The binder covers a two-part surface on the N-terminal domain of a MutS-like DNA mismatch repair protein from Eubacteriales. One part is a mostly nonpolar helical patch near the start of the chain. The other is a strand and its flanking loops, rich in charged side chains. The binder is a 92-residue helical minibinder. Every structure and binding effect described here is computed, and none has been measured.

Target sequence: MGIINMIQTIKLVHKLDIILVKIGKFYQVYGKDAYIISYLFGYKLKRVENVMVCGFPLSSVNKIISILEDKKINYLIVDRRNNYEVDERLDNKNLNNYTKYFEKAKKYISYKTRIDNINNFLLENIDKEDFKDIIRKMEDVINERGEISSH

Starting binder sequence: MRRRRRRGRRRFTPAERAEVKRILREARKEDELVYLVLMFAMPTKRTTIDSMLRDAESARSKLLSMGKIKPGGELYNKANQLIEIVKRVRRR

In silico complex, binder last:
Amino acid sequence: MGIINMIQTIKLVHKLDIILVKIGKFYQVYGKDAYIISYLFGYKLKRVENVMVCGFPLSSVNKIISILEDKKINYLIVDRRNNYEVDERLDNKNLNNYTKYFEKAKKYISYKTRIDNINNFLLENIDKEDFKDIIRKMEDVINERGEISSH
Amino acid sequence: MRRRRRRGRRRFTPAERAEVKRILREARKEDELVYLVLMFAMPTKRTTIDSMLRDAESARSKLLSMGKIKPGGELYNKANQLIEIVKRVRRR
Repeated sequence: MGIINMIQTIKLVHKLDIILVKIGKFYQVYGKDAYIISYLFGYKLKRVENVMVCGFPLSSVNKIISILEDKKINYLIVDRRNNYEVDERLDNKNLNNYTKYFEKAKKYISYKTRIDNINNFLLENIDKEDFKDIIRKMEDVINERGEISSH
Repeated sequence: MRRRRRRGRRRFTPAERAEVKRILREARKEDELVYLVLMFAMPTKRTTIDSMLRDAESARSKLLSMGKIKPGGELYNKANQLIEIVKRVRRR
């Protein structure tokens, strides 16, 4: 059984837990879990077989776990070599912020994509005759919010 | 009081662990997916006993809703045997 199918099977029991899968010298997270981890820690999202994936080195895991525990996000650590047996788990039955942080991650990533598209459009159109006015108008919007003074 | 939950982190005795492994091995012979779902519901290391019981009951319910096990069937009986072992550990 492939790793993505195995994660889907784990999620039948542990739907609202971030599944941290140890693979070699890295941990990997998949699907909604990958969104949350990328949002919280900045690790790169990649699409693999129609599923979002995010990875980080073994040396980072204790920091990541500490932050998940602080934010009360349940997690489950499994090792591919140990037949995906559960190695470590947070199961906070009073409060699990998994869904809250997934919604935050989804919103952030959606806007990040739109921002990246806007940025690409701007860079591709620097030579347009009205480009300077476009940039000035965008800066004016930012300055009106009080973050950058304008003269 | 949280002290009793920490007692539940000591999972199965060697005899209980062997019985769980035997039941899971027999389930695997009949259906790999049912085996995996039941196996993921069983603790290996740092799972509390309360979490394990919740997971085992949730796994049985999920397998029923998927049509993978049926009341009175062999795999349903195995799921119930696992749940009963967990309940006994909880009562200890």

Each mutant is made from the best design so far and compared with it. Changes are always in the binder.

Carrying K45D, the complex is predicted to be about as stable as the starting one. K45, in the loop between binder helices 2 and 3, forms a salt bridge with target D87, whereas the aspartate finds no lasting partner. Reversing the charge at so little cost suggests that this bridge contributes little. K45 stays.

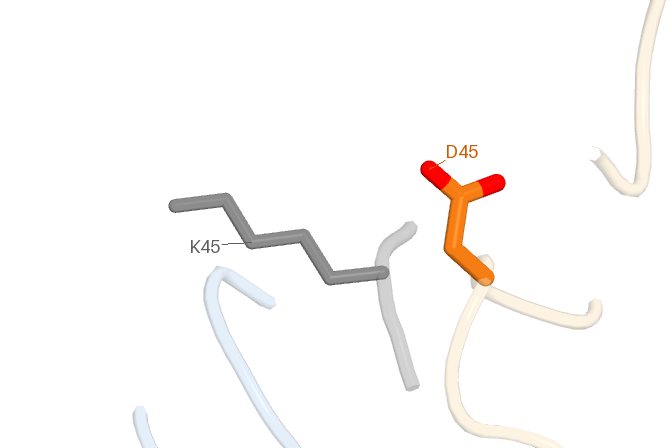
Close-up of K45D with the old binder laid onto the new pose, old side chain gray and new one orange; target residues are blue in the close-ups, but none is near enough to be drawn here. The close-ups each come from a single predicted structure, whose polar contacts are dashed; the description keeps to bonds found in a majority of the models.

For L36V, the prediction is sharply reduced binding. L36, on binder helix 2, rests against target M1 and M6, and with valine the binder can no longer be placed reliably. Valine is still hydrophobic, but it is shorter and less suited to a helix, so it probably cannot reach these methionines as leucine does. The change is dropped.

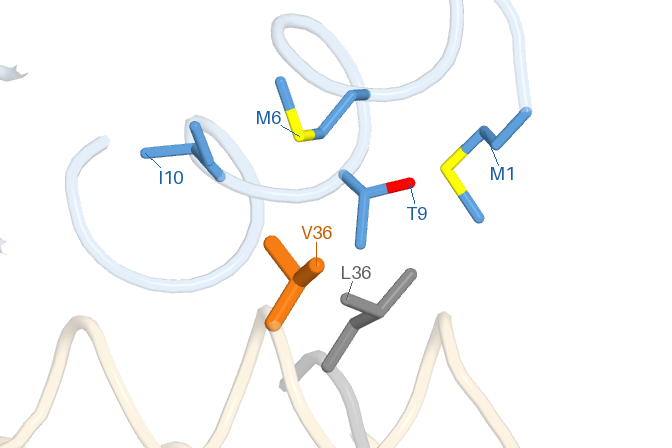
L36V beside target M1, M6, T9 and I10.

Predicted binding strength for M66Y is far lower than for the best design so far. M66, on binder helix 3, lies against target L12, while the tyrosine mutant has no dependable bound arrangement. A flexible methionine can mould itself around a leucine, and a rigid ring with a polar tip may not fit the same space. M66 is retained.

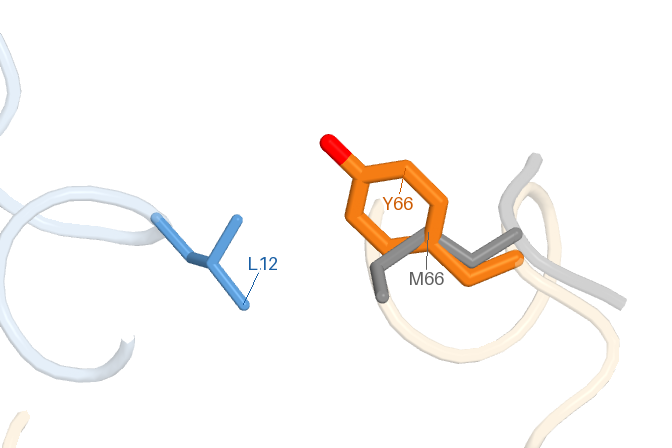
M66Y beside target L12.

L33T is expected to make little difference to binding. L33, on binder helix 2, only grazes target T9, and threonine gives up that contact. The salt bridge from binder R46 to target E88 also disappears, which suggests that neither interaction matters much here. The starting design remains the best so far.

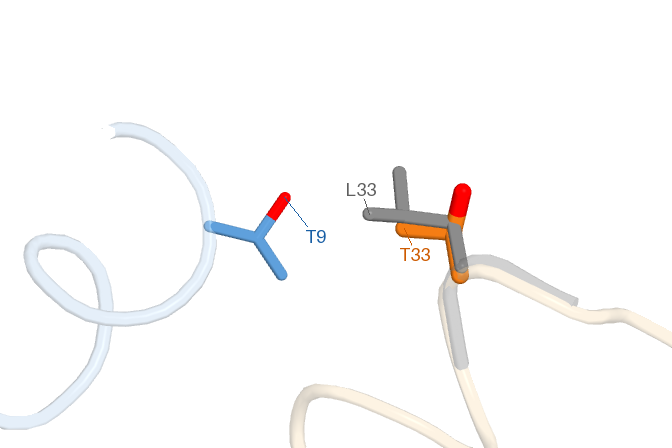
L33T beside target T9.

With M39E and D55S, the modelled complex appears much less stable. M39, on binder helix 2, brushes target N83 and E85. D55, on helix 3, sits against target V13 and H14 and pairs with R89. The mutant cannot be positioned with confidence. Glutamate could repel E85, and serine cannot keep the salt bridge, so either change might be responsible. Neither is kept.

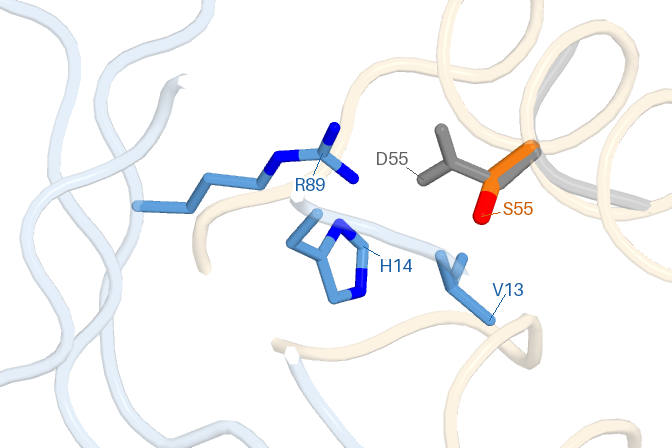
D55S, laid onto the earlier design's pose, with target V13, H14 and R89.

The prediction for D55V with M66S is a steep drop in binding. Both positions are on binder helix 3. Valine removes the charge that pairs with target R89, and serine removes most of the side chain that covers target L12. No reliable complex emerges, and the two effects cannot be separated. Both changes are discarded.

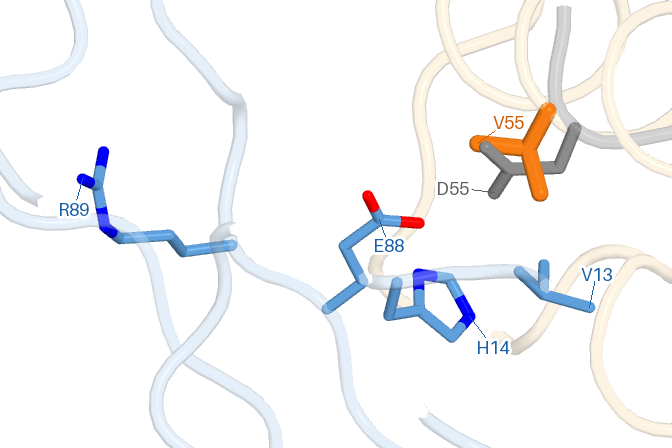
D55V with target V13, H14, E88 and R89.

Binding for F40L is computed to be much weaker than for the best design so far. F40, on binder helix 2, spans target M6, T9, I10 and Y84, and makes a backbone hydrogen bond to H14. Leucine keeps that bond and the contacts with T9 and I10, but misses M6 and Y84. Binder D55 also loses touch with target H14, and binder K62 with target L12. The broad ring seems to bridge the target's helix and strand in a way leucine cannot, and F40 stays.

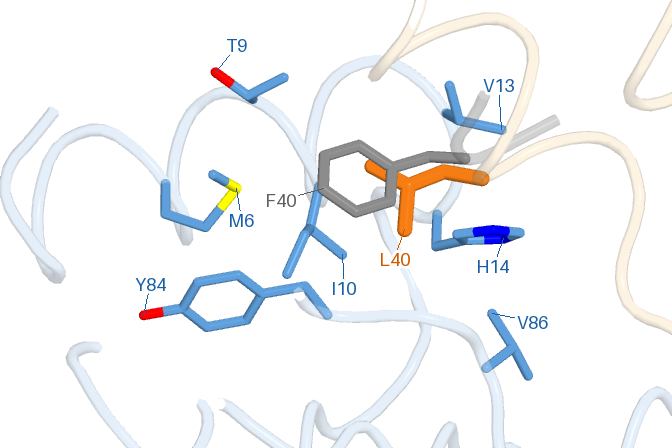
F40L among target M6, T9, I10, V13, H14, Y84 and V86.

L36V with R46P is a large predicted loss. Valine again shortens the helix 2 side chain facing target M1 and M6, while proline removes the binder loop's salt bridge to target E88. The binding mode becomes uncertain. Since L36V alone is just as damaging in kind, this says little about proline at position 46. The pair is dropped.

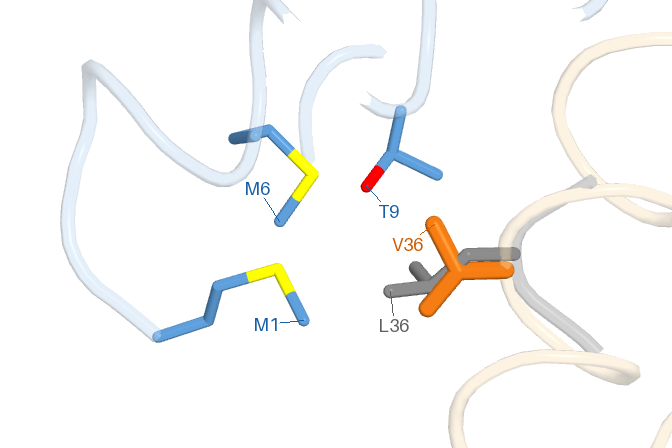
L36V, laid onto the earlier design's pose, with target M1, M6 and T9.

Carrying R46V and R54K, the complex is predicted to be more stable. In the binder loop, valine trades the salt bridge with target E88 for light contact along D87, E88 and R89. On helix 3, R54 pairs with target D91 but also lies near the positive K93, whereas lysine engages neither. Elsewhere, binder R6 gains a salt bridge with target E69. Relief of charge repulsion may help, though no single change can be credited. Both are carried forward.

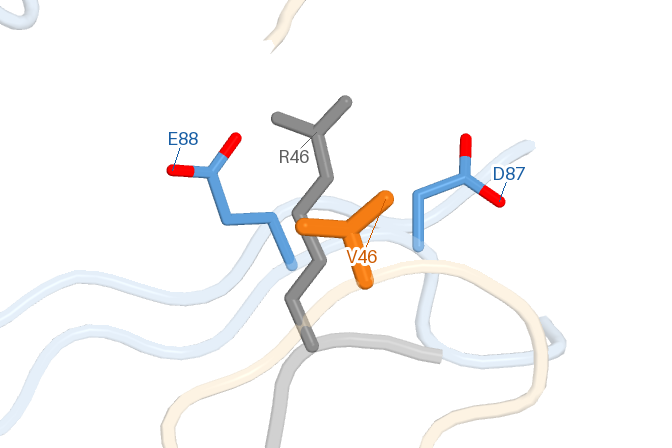
R46V beside target D87 and E88.

For A41F, the predicted effect is greatly reduced binding. A41, on binder helix 2, makes glancing contact with target V13 and H14, and phenylalanine leaves the binder without a trustworthy placement. There is probably too little room for a ring where this helix passes the target's. Alanine stays.

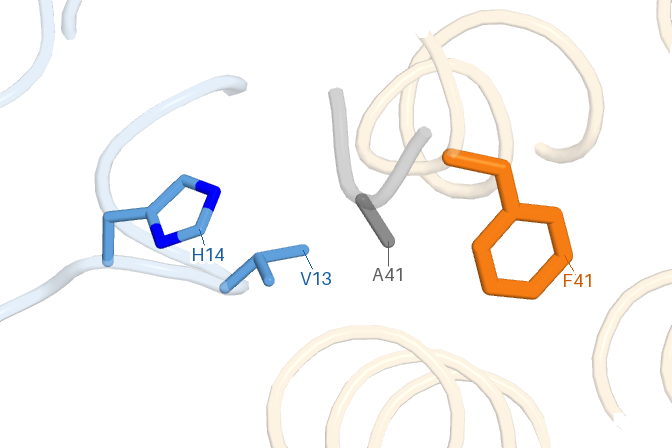
A41F, laid onto the earlier design's pose, with target V13 and H14.

Predicted binding strength is far lower with R6L, Y35N, M39I and F40Y. In the best design so far, binder R6, in the N-terminal loop, pairs with target E69. On helix 2, Y35 hydrogen-bonds to target N83, M39 leans on E85, and F40 fills the patch between M6 and Y84. The mutant disturbs all these sites and yields no convincing complex, so the cause cannot be narrowed down. None of the changes is kept.

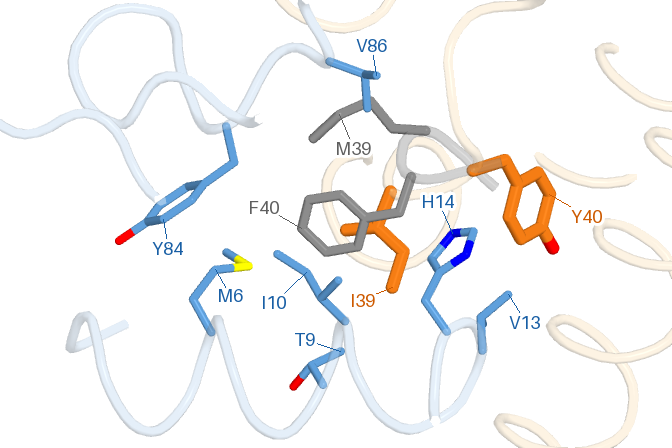
F40Y and M39I with target M6, T9, I10, V13, H14, Y84 and V86.

S58I is a predicted gain for binding. Serine at this position on binder helix 3 has no consistent partner, while isoleucine just reaches target L12 and V13. Binder D55 gains contact with target V13, although binder L36 loses target T9 and binder V37 loses V13. Added nonpolar surface beside two hydrophobic residues is a plausible benefit, but the new contacts are light and may not be the whole explanation. S58I joins the best design so far.

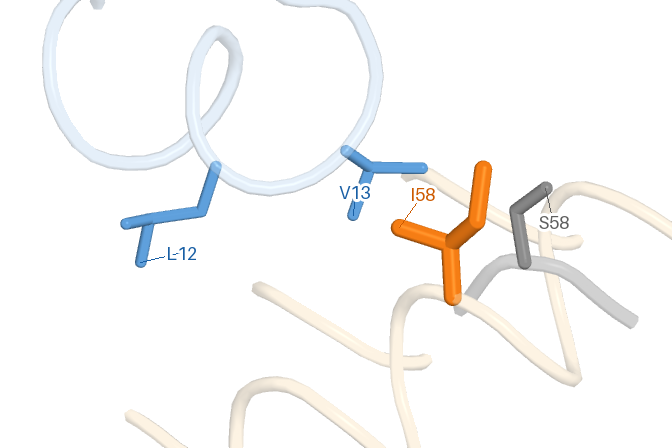
S58I beside target L12 and V13.

With R10K, R17V, P43Q and T44P, the modelled complex appears about as stable as before. Binder position 10, in the N-terminal loop, position 17, on helix 1, and position 44, in the loop after helix 2, have no persistent target contacts before or after. Glutamine at 43 lies against target V86 as proline does, and binder V46 picks up target R89. The largely unchanged interface fits the even result, and the set is not adopted.

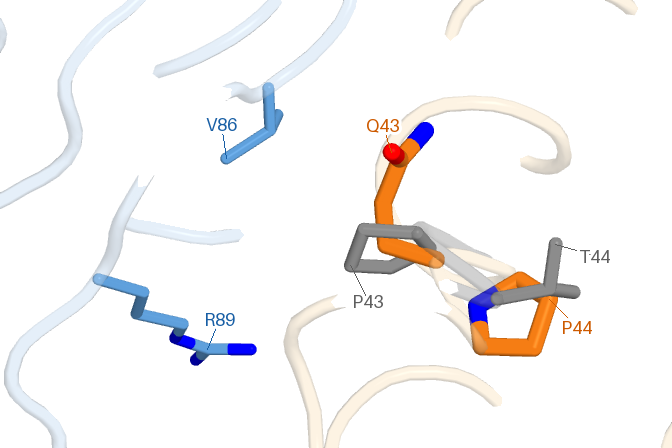
P43Q and T44P with target V86 and R89.

The prediction for F40A with A59L is much poorer binding. Alanine at binder position 40 keeps only target I10 and the backbone bond to H14. On helix 3, A59 skims target V13, while leucine presses against both T9 and V13. The binder also settles in a different orientation. The new leucine contacts apparently do not make up for the missing ring, though A59L is not tested alone. Both changes are dropped.

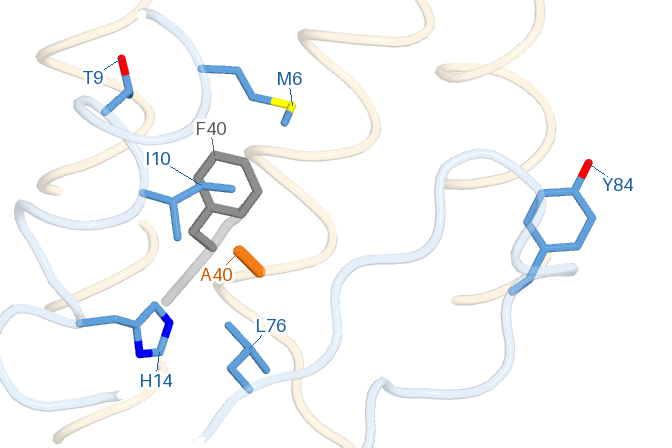
F40A with target M6, T9, I10, H14, L76 and Y84.

Binding is computed to be stronger with R5S, M39R, P43Q and T47S. On binder helix 2, M39 only brushes target N83, whereas arginine hydrogen-bonds to its backbone and forms a salt bridge with E85. In the following loop, S47 makes a hydrogen bond to target R89 that threonine lacks, and Q43 keeps the contact with V86. Position 5, in the N-terminal loop, remains unengaged.

The surrounding fit shifts too: binder F40 exchanges target T9 for V86, binder V46 meets target R89, and binder S51 meets target D91. The new polar bonds are a reasonable explanation for the gain, but neither is tested separately. All four changes are carried forward.

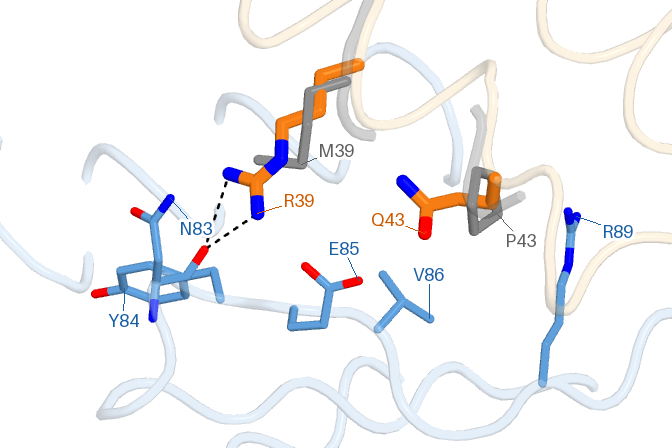
M39R and P43Q with target N83, Y84, E85, V86 and R89.

Together, L36D, R39L, A41S and K62Y are expected to cost a great deal of binding. On binder helix 2, aspartate puts a charge where leucine meets target M1 and M6, R39L removes the group that bonds to target N83 and E85, and serine adds polarity beside target V13. On helix 3, tyrosine replaces a lysine that grazes target L12. No credible bound structure results. L36D is a likely contributor, given the sensitivity of that position, but it is not isolated. The set is discarded.

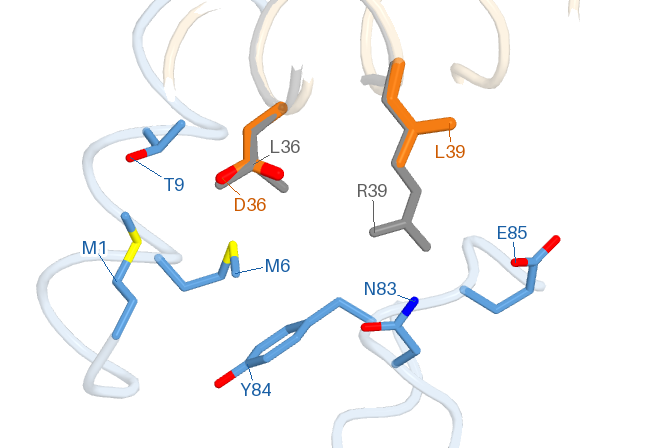
L36D and R39L, laid onto the earlier design's pose, with target M1, M6, T9, N83, Y84 and E85.

Carrying R10K, L33M, F40Y and S47H, the complex is predicted to be far less stable. Binder position 10 stays unengaged, and position 33 swaps target T9 for a faint contact with L12. Y40 keeps target I10 and Y84 but loses M6, V86 and the backbone bond to H14. H47 preserves the hydrogen bond to target R89 and also lies against it.

Binder Q43, K45 and S51 gain polar bonds to target V86, D87 and R89 respectively, while binder R39 loses its bridge to target E85 and S51 its close fit with D91. Tyrosine's hydroxyl may be unwelcome in the nonpolar patch, although the other changes could share the blame. None is kept.

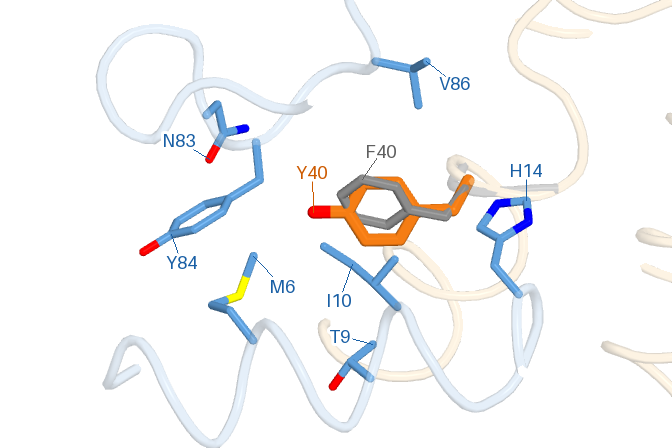
F40Y with target M6, T9, I10, H14, N83, Y84 and V86.

For F40N with D55H, the prediction is reduced binding. Asparagine on binder helix 2 keeps target I10 and the backbone bond to H14, but loses M6, Y84 and V86. Histidine on helix 3 still meets target V13 and H14, without the salt bridge to R89. Binder R39 moves against target E85, and binder S51 draws away from target D91. The contacts do not explain why this loss is milder than with the other replacements of F40. The pair is dropped.

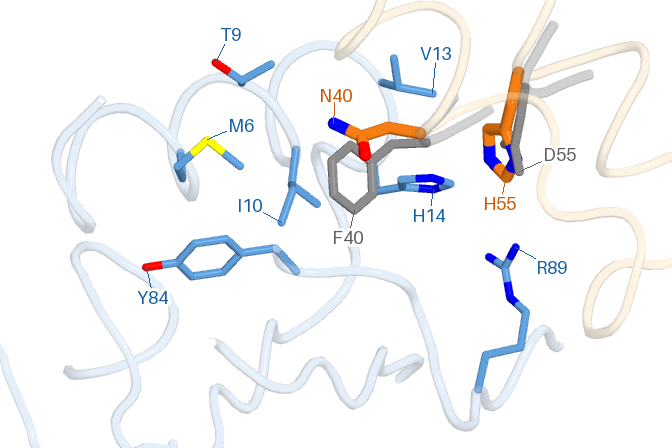
F40N and D55H with target M6, T9, I10, V13, H14, Y84 and R89.

The best design overall combines R46V, R54K, S58I, R5S, M39R, P43Q and T47S. It is predicted to bind far better than the starting design, and its interface is modelled with confidence.

Final binder sequence: MRRRSRRGRRRFTPAERAEVKRILREARKEDELVYLVLRFAMQTKVSTIDSMLKDAEIARSKLLSMGKIKPGGELYNKANQLIEIVKRVRRR

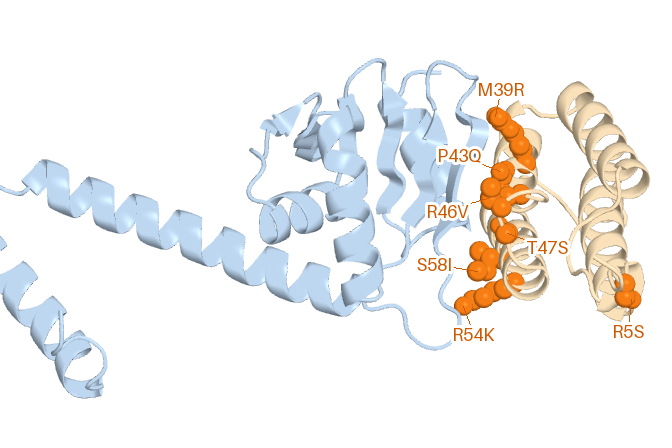
The whole final complex, with the target pale blue, the binder pale orange and the side chains that differ from the start as orange spheres.

The predictions favor closely fitted hydrophobic side chains against the target's N-terminal helix. Binder position 40 wants phenylalanine, reaching from target M6 and I10 across to Y84 and V86; every mutant with a smaller or more polar residue there fares worse. Position 36 favors leucine against target M1 and M6, position 66 methionine against L12, and position 58 isoleucine near L12 and V13. Position 41, beside V13, is best kept small.

Along the target's strand, the predictions favor well-placed polar partners, though this evidence comes from combined changes. Binder R39 serves target N83 and E85, while binder S47 and D55 engage target R89. The final model also has binder T48 and S51 hydrogen-bonding to target D91, and binder D50 pairing with target K93, none of them varied here. The loop's salt bridges to target D87 and E88 appear dispensable, and valine is accommodated at position 46.

The changes to avoid, on these predictions, are replacing F40, shortening L36 and putting a bulky ring at 41 or 66. Removing the negative charge at 55 also looks risky, although it is never tested alone.